User: What surface of fungal deoxyuridine 5'-triphosphate nucleotidohydrolase does this 66-residue minibinder cover?

Target: MASPYLQVKLLSDTARAPTRGSSHAAGYDLYASAEASIPAGGRALVPLGISVAVPEDCYARIAPRSGLAVKAGISTGAGVVDCDYRGEVRVLLFNHGSETFKVAVGDRIAQMILEKVWTPEVEVVETLAETVRGAGGFGSTGQ

Starting binder: GNEEKLRALSHFSRAYLEMLMRDFRNQIAELKARRAQGQGSPALEAELAEAQESLGLVEEAFRASQ

Modelled complex:
């Protein structure tokens, strides 16, 4: 049976489990497990020291903390954590700011959002059912 | 200052800026709802002001990205 909890394994003494800031927060705060120093214009892959069991009907998206983006110019690389991935979760940070960005152990550097996904098998067809939107194109060969 | 922040944000794609705007708008809506429910405080007002300022900067960067 699927667990009703987000199962997390701590892989090091410096790891912290993801947390939500409120009962309505969409994302789980992600905590750095190692120090890093990202020079202006540079990037770094920061380990979280955790492995997670994403539910089978979901994937986890690694998203920026909006405050870091505005205050320090930090963006994240797009990240998808599939439901069968059990390796260490790491966050790629880009520094678009003018100063070195320092990461301390325990800093909240990103968030993780669980998103439900439906992945039916692909069927190649010759035609698709019509919709009101259609192709939004022209109705003649003249196009 | 704001000029340095806007310069950094100029490196962000339009899609990334749209995501940031959505996140700040959702945060602002949540904070306003809490205030309307009687959960107002000086700390909540400060958080709301900061989120609104951040949204303004992101919106400005988005306009500049065309």
């Amino acid at each position: 049976m699927a667990s009703p909890y987000l199962q997390v394994k701590l892989l090091s003494d410096t790891a912290r489990a993801p947390t939500r800031g409120s009962s309505h927060a969409a994302g789980y705060d992600l905590y750095a497990s190692a120090e890093a120093s990202i020079p202006a214009g540079g990037r770094a892959l920061v380990p979280l020291g955790i492995s997670v069991a994403v539910p089978e009907d979901c994937y986890a998206r690694i998203a920026p903390r909006s405050g870091l983006a505005v205050k320090a110019g930090i963006s994240t690389g797009a990240g998808v954590v599939d439901c069968d991935y059990r390796g260490e979760v790491r966050v790629l940070l880009f520094n678009h700011g003018s100063e070195t960005f320092k990461v301390a152990v325990g800093d909240r550097i990103a968030q993780m959002i669980l998103e439900k996904v439906w992945t039916p098998e692909v069927e190649v067809v010759e035609t698709l059912a019509e919709t009101v939107r259609g192709a939004g194109g022209f109705g003649s060969t003249g196009q | 200052g704001n000029e340095e922040k806007l310069r950094a944000l100029s490196h962000f794609s339009r899609a990334y800026l749209e995501m940031l705007m959505r996140d700040f708008r959702n945060q602002i809506a949540e904070l306003k709802a809490r205030r309307a429910q009687g959960q107002g405080s000086p700390a909540l007002e400060a958080e709301l002001a900061e989120a609104q300022e951040s949204l303004g900067l992101v919106e400005e960067a988005f306009r500049a990205s065309q």

Expert: It covers the target's short helix from S66 to K71, nearby strand residues such as R61 and S75, and loop residues P64 and H96. All structures and binding changes here are a model's predictions, not measurements.

User: What do the binder substitutions L9I and F24Q do together?

Expert: This mutant scores below the starting design, which remains the current lead. Originally, F24 in binder helix 2 rests against target S66 and V70, while L9 in helix 1 grazes target A69. The mutant cannot be placed reliably. Losing the aromatic ring may hurt, but the two effects cannot be separated.

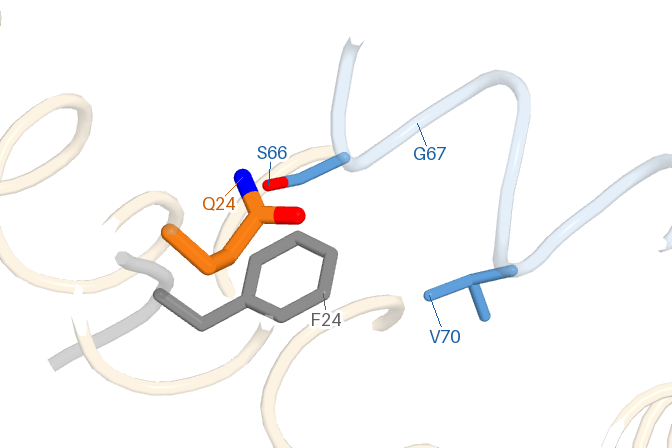
F24Q near target S66, G67 and V70, with the old side chain gray, the new one orange and target residues blue. Here and below, any dashes link polar atoms that lie close in one sampled model; a bond that most other predictions lack is treated as absent in the text.

User: What about Y16D?

Expert: The mutant is far more likely to bind, by the model, and becomes the current lead. In helix 2, tyrosine lies against target P64 and S75 and hydrogen-bonds to the T76 backbone. Aspartate keeps the P64 contact and forms a salt bridge with target R61, a plausible source of the gain. Binder F12 also picks up target P64 and I74, and binder M19 reaches target Q111.

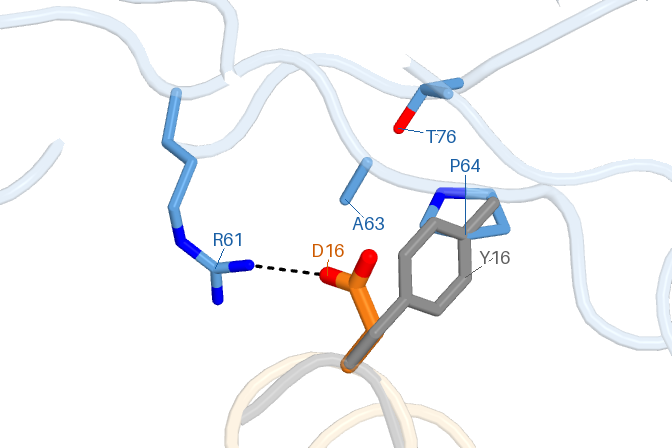
Y16D near target R61, P64 and T76, with the old binder laid onto the new pose.

User: And E4D?

Expert: It scores about level with the current lead and is not kept. Glutamate in helix 1 only brushes target S98, and aspartate finds no lasting contact, so little seems at stake.

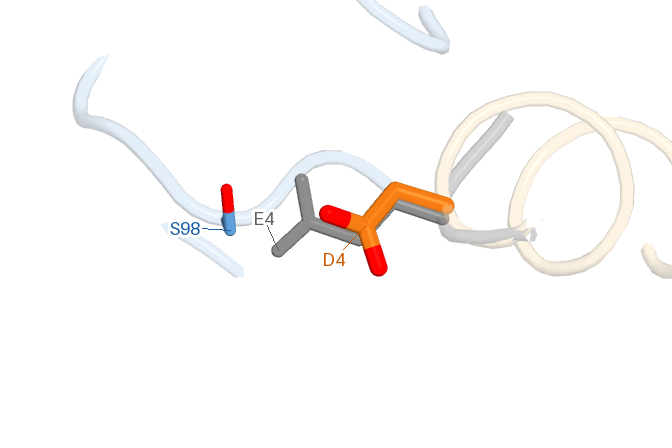
E4D beside target S98.

User: How does D16E fare?

Expert: It scores below the current lead. Glutamate loses the salt bridge to target R61 and only skims P64, S75 and T76, while binder M19 leaves target Q111. The charge is unchanged, so the extra methylene probably spoils the fit.

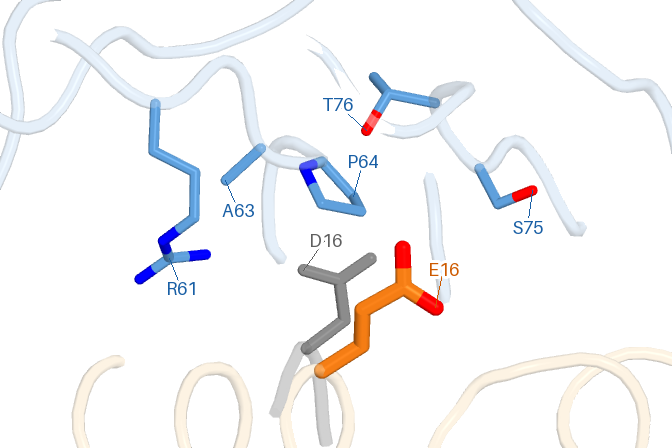
D16E among target R61, P64, S75 and T76.

User: What happens with D16T plus D23R?

Expert: Binding becomes far less likely, by the model. These helix 2 substitutions remove the aspartates that form a salt bridge with target R61 and a hydrogen bond with target Q111, respectively. No dependable bound arrangement emerges, and neither substitution can be blamed alone.

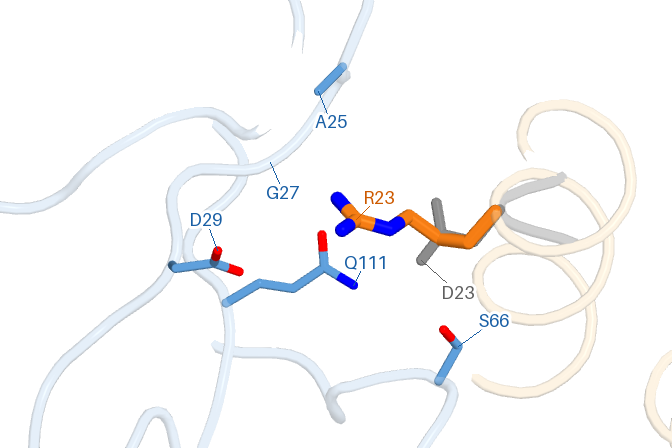
D23R near target D29, S66 and Q111, with the mutant laid onto the earlier design's pose.

User: And G1S with L20F?

Expert: This pair scores above the current lead and is carried forward alongside Y16D. Neither glycine nor serine at the binder's N-terminus holds a target contact. In helix 2, phenylalanine keeps leucine's contacts with target S66 and A69 and adds P64. Binder L9 now meets target V70, although binder M19 loses target P64 and Q111, and binder D23 loses its hydrogen bond. A ring against proline plausibly helps, but L20F is not tested alone.

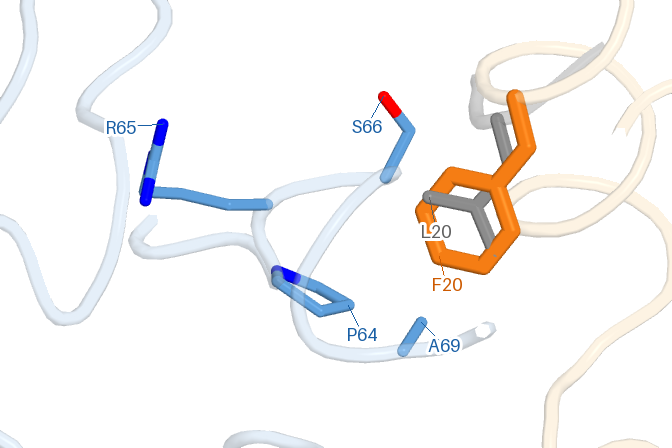
L20F beside target P64, R65, S66 and A69.

User: Does G56A change anything?

Expert: The score is essentially unchanged, and the current lead stays. Neither glycine nor alanine at this helix 3 position steadily engages the target.

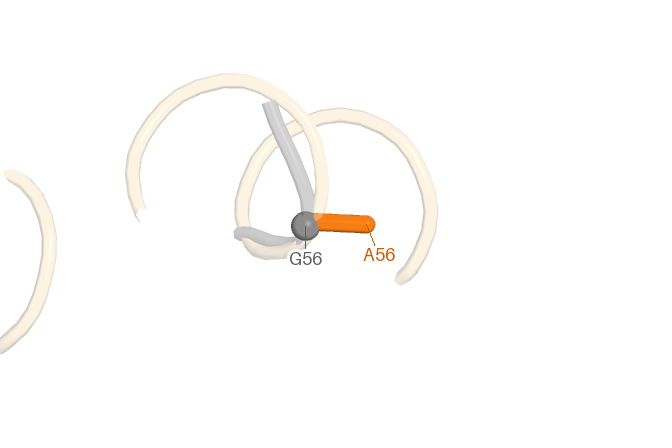
G56A, with no target residue close enough to draw.

User: What about H11K with L44W?

Expert: The mutant is about as likely to bind, by the model, and is set aside. Lysine in helix 1 leans on target H96 as histidine does, and position 44 in helix 3 has no persistent target contact either way.

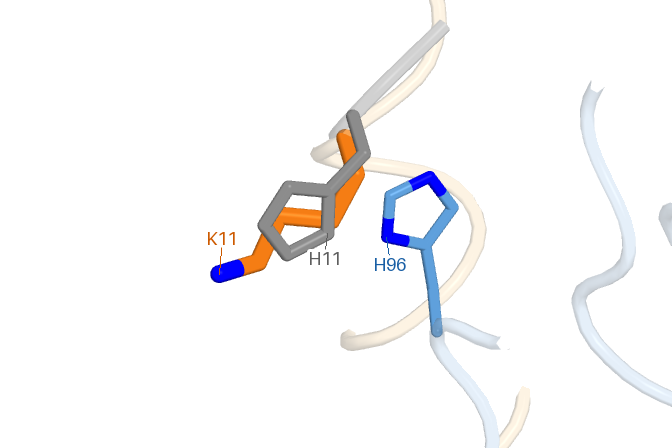
H11K beside target H96.

User: What does F20Y do?

Expert: It scores far below the current lead. Both rings lie against target P64, S66 and A69, so the contacts do not explain the drop. One possibility is that the added hydroxyl sheds water without finding a hydrogen-bond partner.

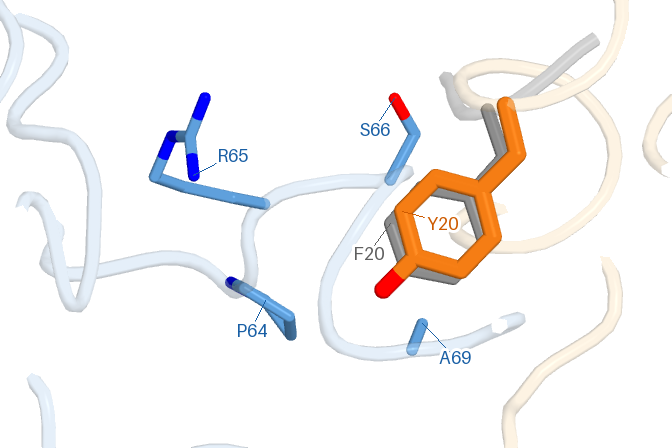
F20Y beside target P64, R65, S66 and A69.

User: And H11K alone?

Expert: It roughly ties with the current lead, so histidine stays. The contact with target H96 persists, suggesting that lysine's long hydrocarbon stem can stand in for the ring.

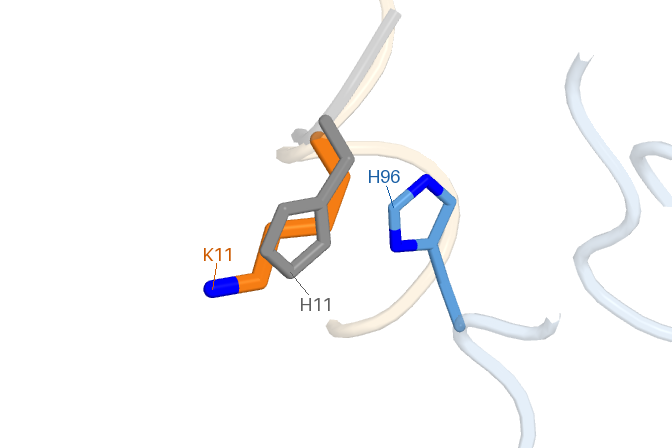
H11K with target H96.

User: How does L9Y fare?

Expert: By the model, this mutant is far less likely to bind. Tyrosine in helix 1 keeps leucine's contact with target V70 and adds a hydrogen bond to its backbone. However, binder F12 loses target H96 and binder S54 loses target V70. The bulkier ring may disturb neighboring packing at a cost the new bond cannot repay.

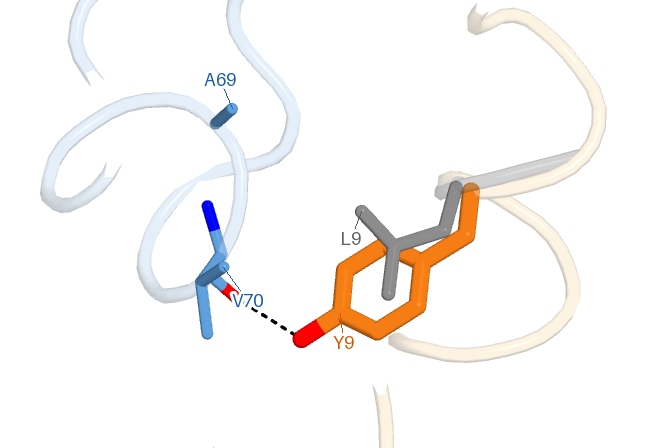
L9Y near target A69 and V70.

User: What about H11G?

Expert: It scores below the current lead. Glycine hardly reaches target H96, which histidine and lysine both rest against. The missing side chain probably matters, and glycine may also loosen helix 1.

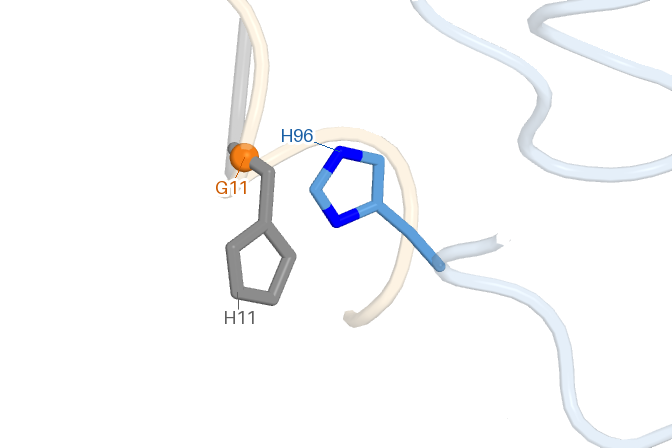
H11G beside target H96.

User: And K5E with V58L?

Expert: Together they make binding less likely, by the model. In helix 1, lysine's faint contacts with target V70 and K71 vanish with glutamate. In helix 3, leucine settles against target V70, which valine only grazes, while binder S54 loses that contact. Crowding or the charge reversal could be responsible.

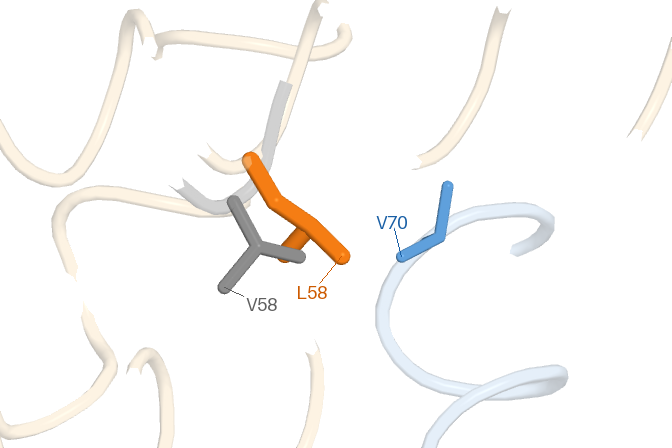
V58L beside target V70.

User: How about F12L with F20Y?

Expert: This pair scores far below the current lead. In the lead, binder F12 sits in a loop and nestles among target P64, A69, I74, S75 and H96, while binder F20 lies against target P64, S66 and A69. The mutant has no trustworthy placement. F20Y alone causes a large drop, so the effect of F12L is unknown.

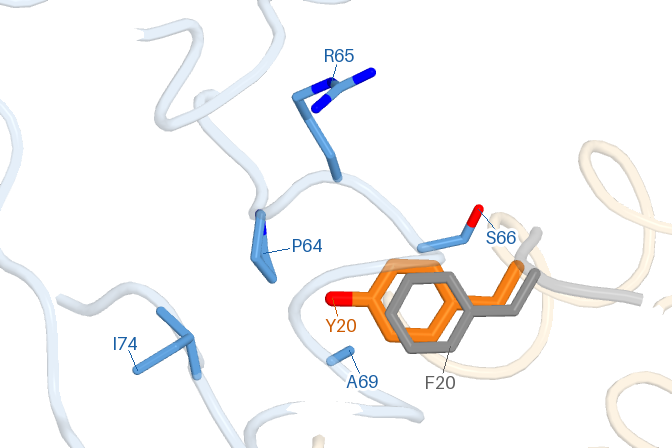
F20Y near target P64, S66, A69 and I74.

User: What does K5Y do?

Expert: The mutant scores below the current lead, so lysine stays in helix 1. Tyrosine, like lysine, only brushes target V70 and K71, and the contacts leave the decline unexplained.

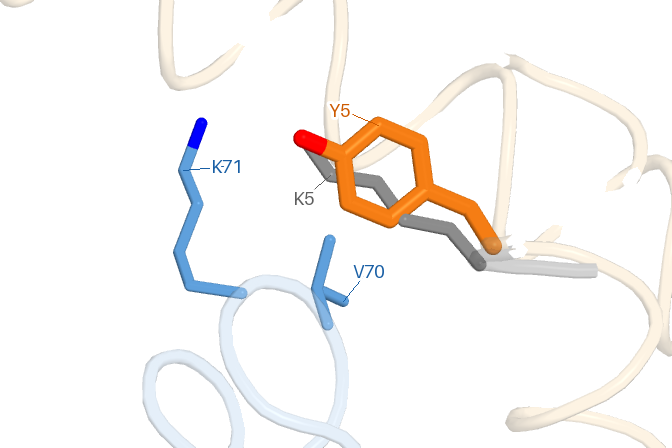
K5Y near target V70 and K71.

User: And F20G?

Expert: It is less likely to bind, by the model. Glycine gives up the ring's packing against target P64, S66 and A69, leaving only a faint touch on S66. Binder L9 also loses target V70, and a new contact between binder M19 and target I113 apparently does not compensate.

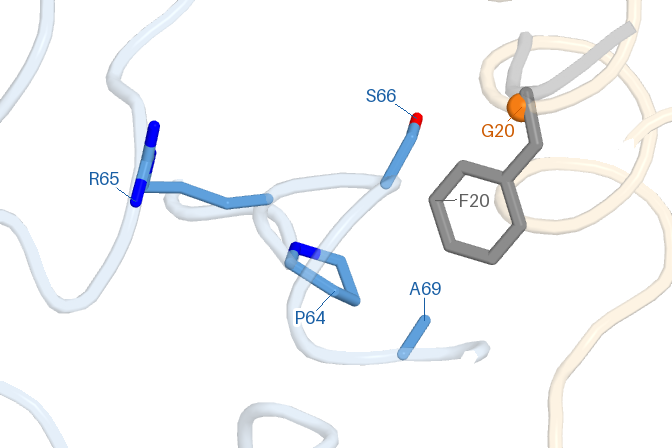
F20G beside target P64, R65, S66 and A69.

User: Which design comes out best overall?

Expert: The one carrying G1S, Y16D and L20F, which scores far above the start and has a confidently predicted interface.

Final binder: SNEEKLRALSHFSRADLEMFMRDFRNQIAELKARRAQGQGSPALEAELAEAQESLGLVEEAFRASQ

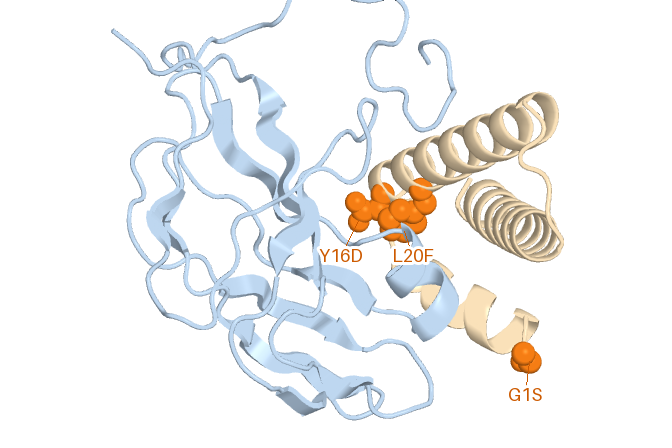
The final complex, with the target pale blue, the binder pale orange and side chains that differ from the start as orange spheres.

User: What does this target want from a binder?

Expert: The predictions favor a short acidic side chain, aspartate, at binder position 16 to pair with target R61, and phenylalanine at 20 against target P64, S66 and A69. Binder F12 and F24 extend the nonpolar contact, though neither is varied alone. Leucine at 9 suits target V70, and histidine or lysine at 11 suits target H96. Binder E50 forms a salt bridge with target K71, but its importance is untested.

The predictions disfavor glutamate at binder position 16, tyrosine at 5, 9 or 20, and glycine at 11 or 20. Side-chain size and fit appear to matter here, since matching the charge or adding a hydrogen bond is not enough.